The target is the proteinase inhibitor I36 SMPI from Streptomycetaceae.

Target sequence: MRRRIVCALALTTSLLSAMASPGAFAGEATAASCVPGQVCFWAAPGFTGTPAATFELATTNANECVSLPDGVDALSFANRMDRYVTMYQSRECATEGDFSTYPGQGVFVPKVPYVVRAFQIWEKP

Starting nanobody, numbered sequentially along its chain: QVQLVESGGGLVQPGRSLRLSCAASGYTFDDNLMAWYRQAPGKQRELVASILPGYPPDYADSVKGRFTISRDNGKNTVYLQMNSLKPEDTAVYYCNVNMNGYWGQGTQVTVSS

The predicted pose of the binder on its target:
Amino acid sequence: MRRRIVCALALTTSLLSAMASPGAFAGEATAASCVPGQVCFWAAPGFTGTPAATFELATTNANECVSLPDGVDALSFANRMDRYVTMYQSRECATEGDFSTYPGQGVFVPKVPYVVRAFQIWEKP
Amino acid sequence: QVQLVESGGGLVQPGRSLRLSCAASGYTFDDNLMAWYRQAPGKQRELVASILPGYPPDYADSVKGRFTISRDNGKNTVYLQMNSLKPEDTAVYYCNVNMNGYWGQGTQVTVSS
């Protein structure tokens, strides 16, 4: 595995970033910090700042509810896993709250339709 | 409670077509992922196709090019057009919302001479 792409080049000095371009999204360390094989959650819309939670495909069990850490309420997320993912408003993955399922392979949601507090990935079809 | 009703199955000869429908009551499909699954005797249920607004439809390799998933939001209905049917397509077909654990009775498709 090559190094993480979270290297400084894109999040570099404001002098270059301010002149070169606005970047991909709001904020500097946007969805680009969510690499293939991860699902990443931000506490603000637009992938702002550092992800509040990040999960790896290799260590995430399919078909099991995964709660975001206590106090983490996600307002944007990226699914870079090669798996379908269900995003839940309930921290317990309860279906009484809102939930929606998204495909894998680079789904980027800059503004969630409801606050996300848990997720579940599904086995590859 | 959401109720999903599959219809359009039947007995057909190989090479023929069928169109399955899935309607929901008490629920609006608008922004939700809809999927078709199938289960053949003695096998596990498998994903056949899925559709989410704003994203390309996805298909199992075994049906790609023969089956087409589509939706009609005005009728709150999702369809599976099945062309060039093969005996291997024989199964009970189920629709599903958000890949959740809620299943209807399904509709039987039998492809046989």
């Amino acid at each position: 595995m090559r190094r993480r792409i979270v290297c400084a080049l894109a999040l570099t000095t404001s002098l270059l970033s301010a002149m070169a371009s606005p970047g991909a999204f709001a904020g500097e360390a946007t969805a680009a910090s969510c690499v293939p094989g991860q699902v990443c959650f931000w506490a603000a819309p637009g992938f702002t700042g550092t992800p509040a939670a990040t999960f790896e495909l290799a260590t995430t069990n399919a078909n099991e509810c995964v709660s975001l850490p206590d106090g983490v309420d996600a307002l944007s997320f990226a699914n870079r896993m090669d798996r379908y993912v269900t995003m839940y408003q309930s921290r317990e993955c309860a279906t009484e709250g809102d939930f929606s399922t998204y495909p894998g392979q680079g789904v980027f949601v800059p503004k969630v339709p409801y606050v996300v507090r848990a997720f579940q990935i599904w086995e590859k079809p | 409670q959401v109720q999903l009703v599959e219809s359009g199955g039947g007995l057909v000869q190989p090479g023929r077509s069928l169109r399955l429908s899935c309607a929901a009551s008490g629920y609006t499909f608008d922004d939700n992922l809809m999927a078709w699954y199938r289960q053949a005797p003695g096998k596990q249920r498998e994903l056949v196709a899925s559709i989410l607004p704003g994203y390309p439809p996805d298909y199992a390799d075994s049906v790609k090019g023969r089956f087409t998933i589509s939706r009609d939001n005005g009728k709150n209905t999702v369809y599976l057009q099945m062309n060039s049917l093969k005996p291997e397509d024989t199964a009970v077909y189920y629709c599903n919302v958000n890949m959740n654990g809620y299943w209807g009775q399904g509709t039987q498709v039998t492809v046989s001479s």

Every structure and every verdict on binding here comes from a computed prediction, and none from a measurement.

Q: In the binder's CDR2, Ser50 lies against target Tyr84 and hydrogen-bonds to it. Is Ser50 to Thr expected to be affinity-enhancing or affinity-reducing?

A: Expected to be neither, so the starting design remains the running best. Threonine keeps both the hydrogen bond and the contact with Tyr84. It offers the same hydroxyl as serine, and its extra methyl group seems to add little.

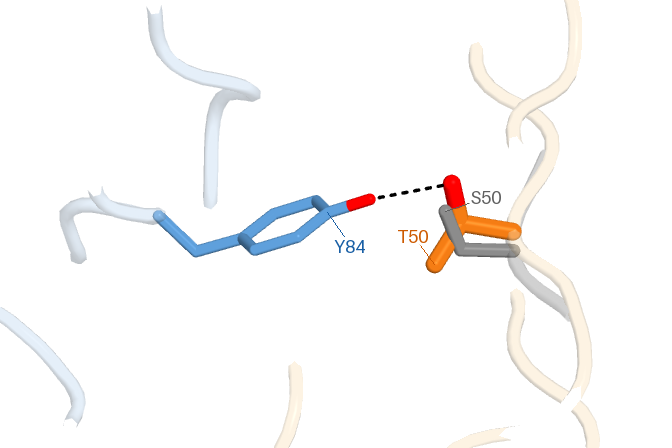
Ser50 to Thr beside target Tyr84, with the old side chain in gray, the new one in orange and target residues in blue. Throughout, dashed lines are the polar contacts of just the one model drawn; the discussion ignores those that don't recur across predictions.

Q: Leucine would replace the hydroxyl that binder Ser50 offers target Tyr84 with a larger, nonpolar group. Does Ser50 to Leu make this a better binder in the prediction?

A: No, it is predicted to be about the same, and Ser50 stays. Leucine loses the hydrogen bond, touches target Tyr84 and Pro125, and the pose shifts. Binder Tyr27 now meets target Phe99, while binder Leu33 and Tyr37 reach target Trp122. In exchange, binder Leu47, Tyr55 and Asn98 lose their packing with target Tyr84, Val107 and Phe99, respectively. The gains and losses may roughly cancel.

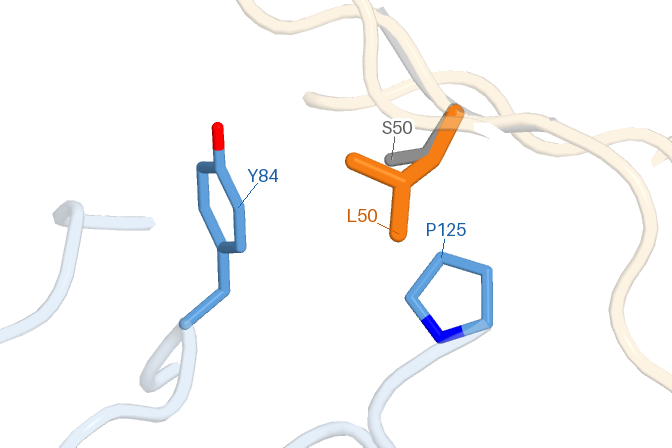
Ser50 to Leu with target Tyr84 and Pro125, the old binder superimposed on the new pose.

Q: Alanine removes the same hydroxyl from binder Ser50 without adding bulk next to target Tyr84. For predicted binding, is Ser50 to Ala an upgrade or a downgrade?

A: Neither; a sideways move, and it is not kept. Alanine still touches Tyr84, although the hydrogen bond is gone and binder Leu47, in the framework, loses contact with that tyrosine. This suggests that the serine's hydrogen bond is dispensable in this design.

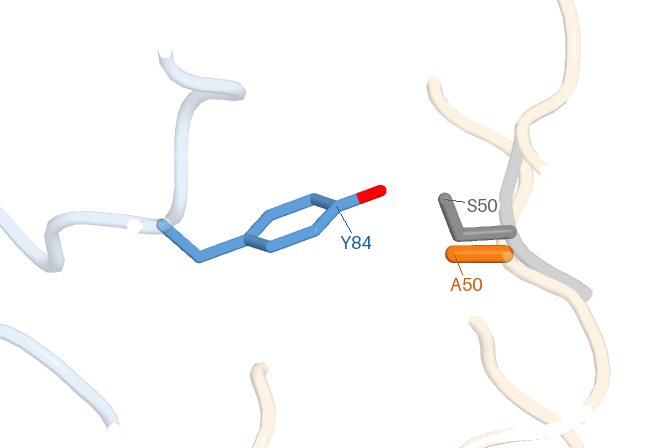
Ser50 to Ala beside target Tyr84.

Q: Binder Leu33, in CDR1, rests against target Tyr84 and Thr101. Would swapping the running best for the Leu33 to Trp variant improve our predicted hit?

A: No, it is a large predicted setback. The variant cannot be placed reliably on the target, so there are no new contacts to read. Tryptophan is hydrophobic like leucine, but its rigid double ring may need more room than this spot allows.

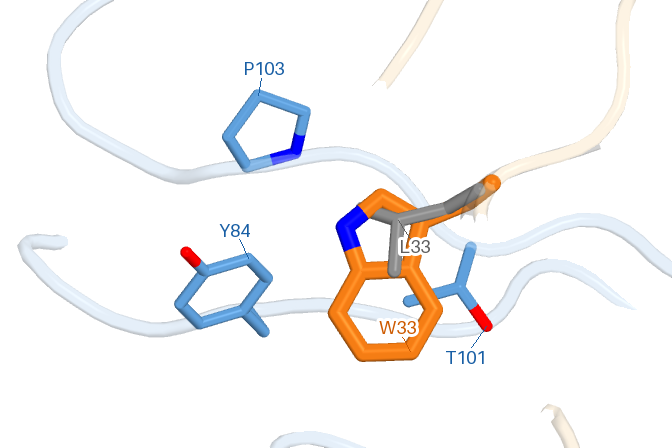
Leu33 to Trp, superimposed on the earlier design's pose, with target Tyr84, Thr101 and Pro103.

Q: Binder Leu52, in CDR2, sits against target Tyr102 and Pro103. Is Leu52 to Asp expected to be affinity-enhancing or affinity-reducing?

A: Expected to be strongly reducing, with no dependable model of the complex. Aspartate branches much as leucine does, but it is charged and costly to strip of water. An aromatic ring and a proline probably offer it little in return.

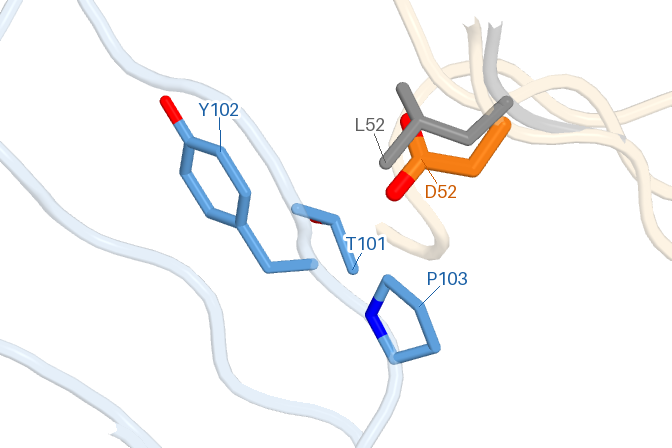
Leu52 to Asp, superimposed on the earlier design's pose, with target Thr101, Tyr102 and Pro103.

Q: Binder Asn98, in CDR3, lies along target Phe99, Ser100 and Thr101. It hydrogen-bonds to the backbone of Phe99 and Thr101, and its own backbone also bonds to Thr101. Does Asn98 to Asp make this a better binder in the prediction?

A: No, it is predicted to be a far worse one, and its placement becomes uncertain. Asparagine's amide can both donate and accept hydrogen bonds, whereas aspartate's carboxylate normally only accepts. Losing the donor and bringing a charge up to the target's strand probably spoils the pairing, despite the similar shape.

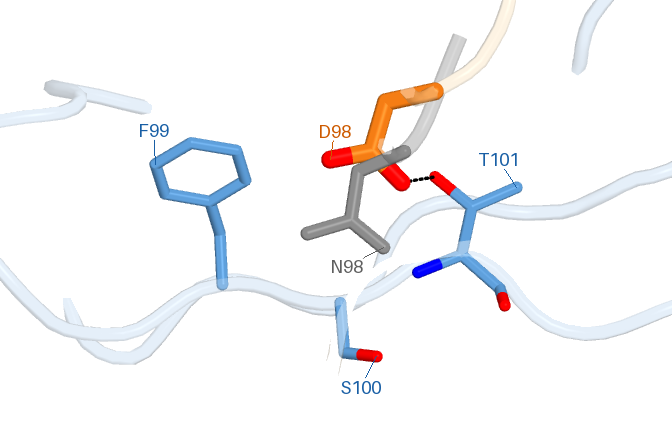
Asn98 to Asp with target Phe99, Ser100 and Thr101.

Q: Tyrosine would put an aromatic ring where binder Asn98 bonds to the backbone of target Phe99 and Thr101. For predicted binding, is Asn98 to Tyr an upgrade or a downgrade?

A: A large downgrade, and no trustworthy binding arrangement emerges. Tyrosine can form hydrogen bonds, but its hydroxyl sits at the far end of a bulky ring, so it is unlikely to reproduce those of the short amide.

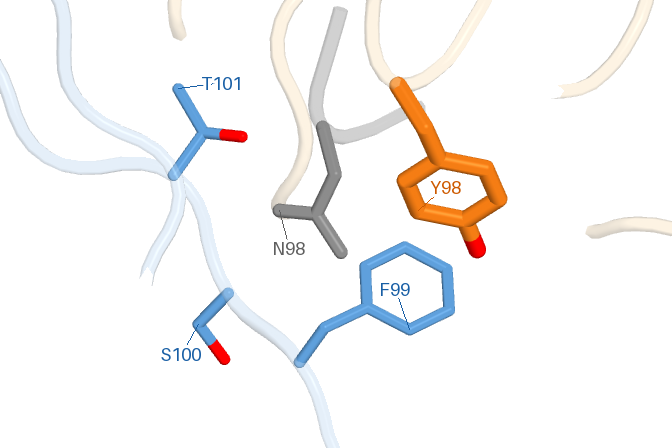
Asn98 to Tyr with target Phe99, Ser100 and Thr101.

Q: Binder Asp58, in CDR2, hydrogen-bonds to target Tyr84. Would swapping the running best for the Asp58 to Ser variant improve our predicted hit?

A: No, it is a severe predicted setback that leaves the binder's position in doubt. A carboxylate is a strong acceptor for a tyrosine hydroxyl. Serine is shorter and neutral, so it may fail to reach Tyr84 or hold it too weakly.

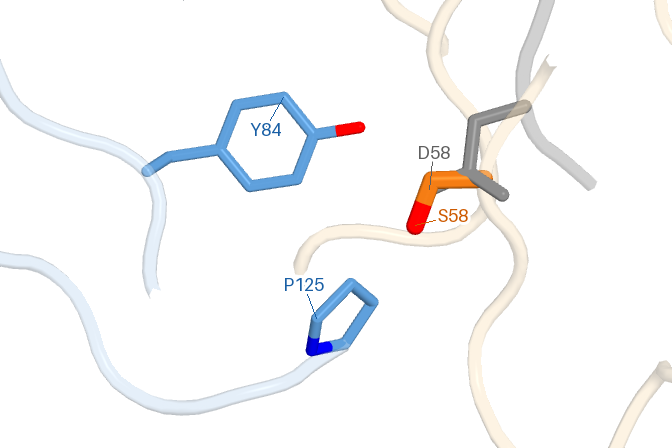
Asp58 to Ser with target Tyr84 and Pro125.

Q: Phenylalanine offers a single flat ring where binder Leu33 meets target Tyr84 and Thr101. Is Leu33 to Phe expected to be affinity-enhancing or affinity-reducing?

A: Expected to be sharply reducing, and the complex is too uncertain to interpret. Together with the tryptophan result, this suggests that the space suits a compact, branched side chain better than an aromatic ring.

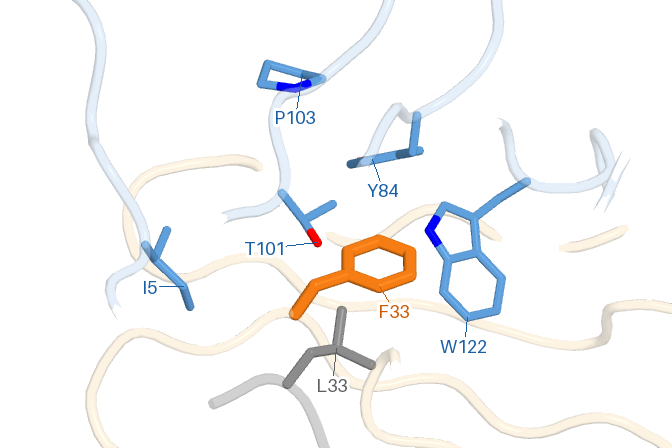
Leu33 to Phe with target Ile5, Tyr84, Thr101, Pro103 and Trp122.

Q: Binder Asn100, in CDR3, touches target Phe99. Does Asn100 to Ile make this a better binder in the prediction?

A: Yes, it is predicted to, and this design becomes the running best. Isoleucine keeps the contact with Phe99 and also reaches target Thr86 and Trp122. The asparagine made no hydrogen bond to the target, so little seems to be sacrificed, and a branched hydrocarbon is probably a better match for these aromatic neighbors.

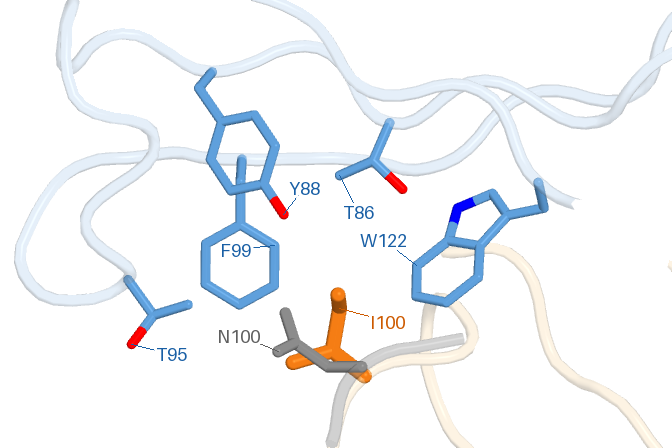
Asn100 to Ile with target Thr86, Tyr88, Thr95, Phe99 and Trp122.

Q: In the running best, which now carries Ile100, the adjacent binder residue Met99 nestles against target Tyr84, Thr101 and Trp122. For predicted binding, is Met99 to Phe an upgrade or a downgrade?

A: A steep downgrade, with no convincing fit to the target, so Met99 stays. Methionine is slender and flexible and can bend around its neighbors. A stiff ring may be unable to follow the same path, even though it is also hydrophobic.

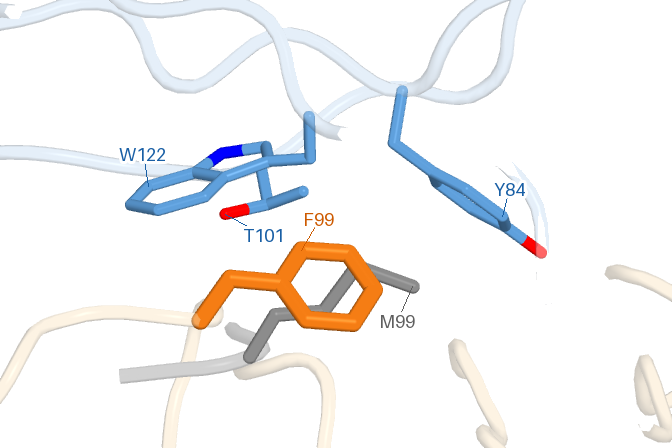
Met99 to Phe with target Tyr84, Thr101 and Trp122.

Q: Binder Asn32, in CDR1, only grazes target Phe99 and Ser100. Would swapping the running best for the Asn32 to Lys variant improve our predicted hit?

A: Yes, it is a predicted improvement, and Lys32 joins Ile100 in the running best. Lysine forms a salt bridge with target Asp98 and hydrogen-bonds to target Ser100 and the backbone of target Phe99. The binder's own Asn98 also gains hydrogen bonding to that backbone. Lysine's length and positive charge probably let it use polar partners that asparagine could not engage.

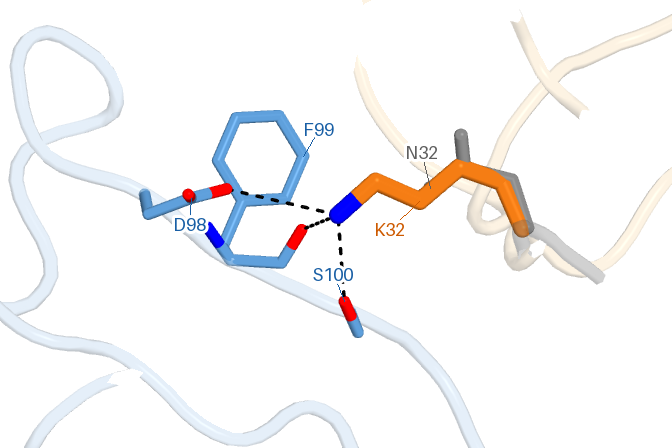
Asn32 to Lys with target Asp98, Phe99 and Ser100.

Q: With Lys32 and Ile100 in place, binder Asn98 still bonds to the backbone of target Phe99 and Thr101. Is Asn98 to Leu expected to be affinity-enhancing or affinity-reducing?

A: Expected to be heavily reducing, and the model no longer settles on a binding position. Leucine is close to asparagine in size, but its side chain cannot form hydrogen bonds. Since aspartate and tyrosine also fare badly, this position appears to need the short, neutral amide itself.

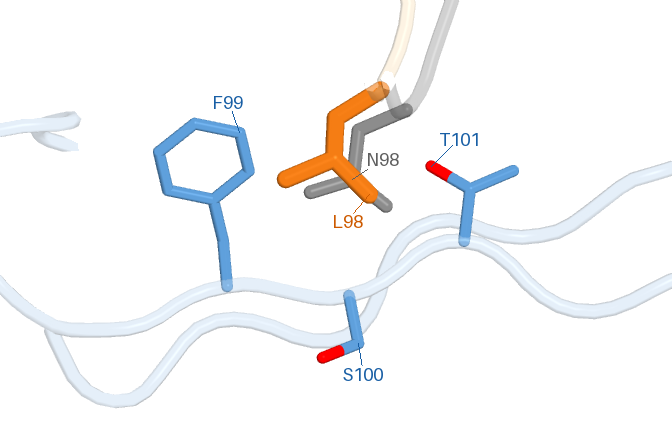
Asn98 to Leu, superimposed on the earlier design's pose, with target Phe99, Ser100 and Thr101.

Q: Binder Ser50 still touches and hydrogen-bonds to target Tyr84. Does Ser50 to Leu, now made alongside Lys32 and Ile100, make this a better binder in the prediction?

A: No, it is predicted to be a much worse one, with no reliable placement. In the starting design this mutation made little difference, but it came with a shifted pose. Perhaps that shift is incompatible with the contacts of Lys32 and Ile100, though no structure confirms this. A mutation tolerated in one design may not transfer to another.

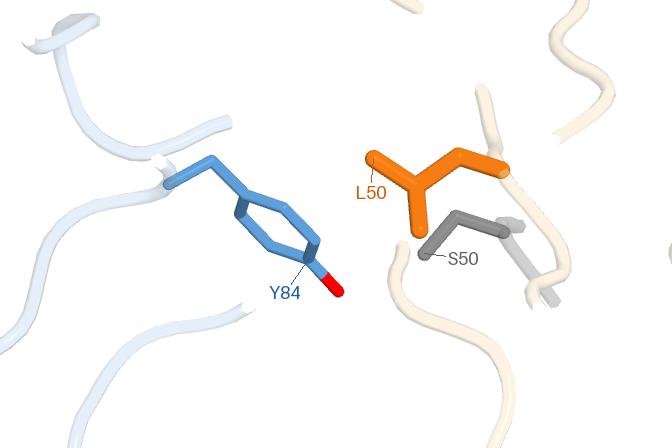
Ser50 to Leu beside target Tyr84.

Q: Binder Tyr55, in CDR2, leans on target Pro103 and Val107. For predicted binding, is Tyr55 to Ala an upgrade or a downgrade?

A: A downgrade, so Tyr55 stays. Alanine makes no consistent contact with the target. A tyrosine ring offers a broad face to proline and valine, and a lone methyl group is probably too short to cover that nonpolar patch.

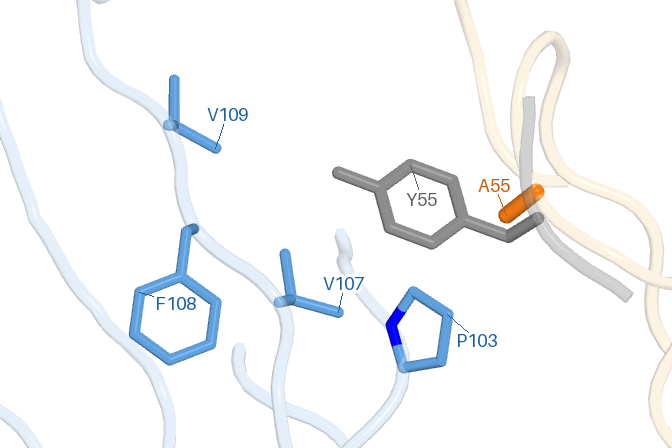
Tyr55 to Ala with target Pro103, Val107, Phe108 and Val109.

Q: Glycine removes the whole side chain with which binder Ser50 touches and bonds to target Tyr84. Would swapping the running best for the Ser50 to Gly variant improve our predicted hit?

A: No, it is a predicted setback. Glycine hardly reaches Tyr84. Alanine lost the hydrogen bond without penalty, so the cost here may come from lost packing or a more flexible backbone. That comparison is imperfect, because alanine was tried before Lys32 and Ile100 were added.

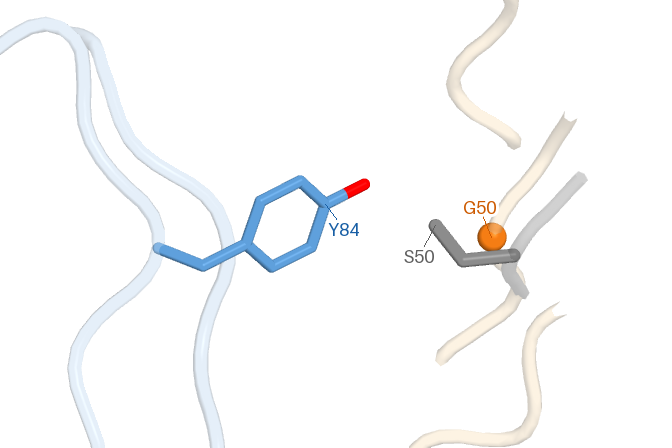
Ser50 to Gly beside target Tyr84.

Q: Aspartate would place a small, charged group where binder Leu33 contacts target Tyr84 and Thr101. Is Leu33 to Asp expected to be affinity-enhancing or affinity-reducing?

A: Expected to be greatly reducing, and the way it would bind is unresolved. Aspartate probably gives up nonpolar contact while burying an unpaired charge. Taken with the aromatic variants, it suggests that this position needs both moderate size and hydrophobic character.

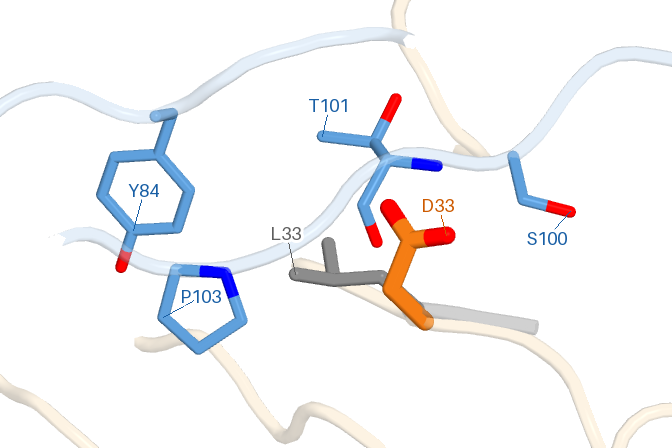
Leu33 to Asp, superimposed on the earlier design's pose, with target Tyr84, Ser100, Thr101 and Pro103.

Q: Phenylalanine would set a ring beside target Tyr84, where binder Ser50 now makes its contact and hydrogen bond. Does Ser50 to Phe make this a better binder in the prediction?

A: No, it is predicted to be a far worse one, and no credible complex results. Aromatic rings can stack favorably, but only when there is room. As with leucine in this background, the bulk probably crowds Tyr84.

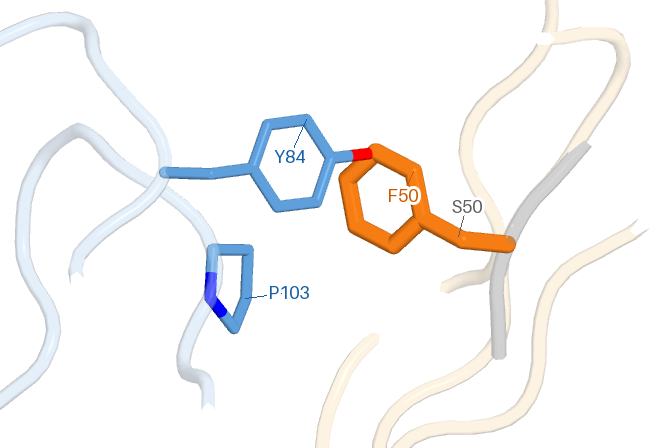
Ser50 to Phe with target Tyr84 and Pro103.

The best design overall carries Asn32 to Lys and Asn100 to Ile. It is predicted to bind far better than the starting design, although confidence in its modelled interface is only moderate. In this model, binder Ile100 also reaches target Tyr88.

Final sequence: QVQLVESGGGLVQPGRSLRLSCAASGYTFDDKLMAWYRQAPGKQRELVASILPGYPPDYADSVKGRFTISRDNGKNTVYLQMNSLKPEDTAVYYCNVNMIGYWGQGTQVTVSS

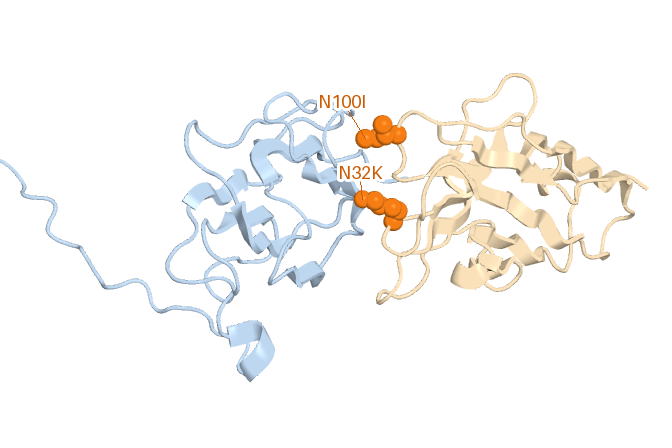
The whole final complex, with the target in pale blue, the binder in pale orange and the side chains that differ from the start as orange spheres.

The predictions favor a binder that surrounds target Tyr84 and follows the target from Asp98 to Pro103. Around Tyr84, they favor a compact hydrophobic leucine at binder position 33, a flexible methionine at 99 and an aspartate at 58 to accept a hydrogen bond, with framework Leu47 also in contact. Binder position 50 is best kept small: serine suits it, and threonine and alanine do about as well in the starting design.

Along the target's strand, the predictions favor asparagine at binder position 98 to bond with the backbone, and lysine at 32 to reach target Asp98. The target's nonpolar patches suit isoleucine at binder position 100, against Phe99 and Trp122, leucine at 52, against Tyr102 and Pro103, and tyrosine at 55, against Pro103 and Val107.

They disfavor aromatic rings at binder positions 33, 50, 98 and 99, aspartate at 33, 52 and 98, leucine at 98 or, in the improved design, at 50, and trimming back the side chains at 55 and 58 or removing the one at 50. Both predicted gains come from replacing a lightly engaged asparagine with a side chain matched to the nearby target surface.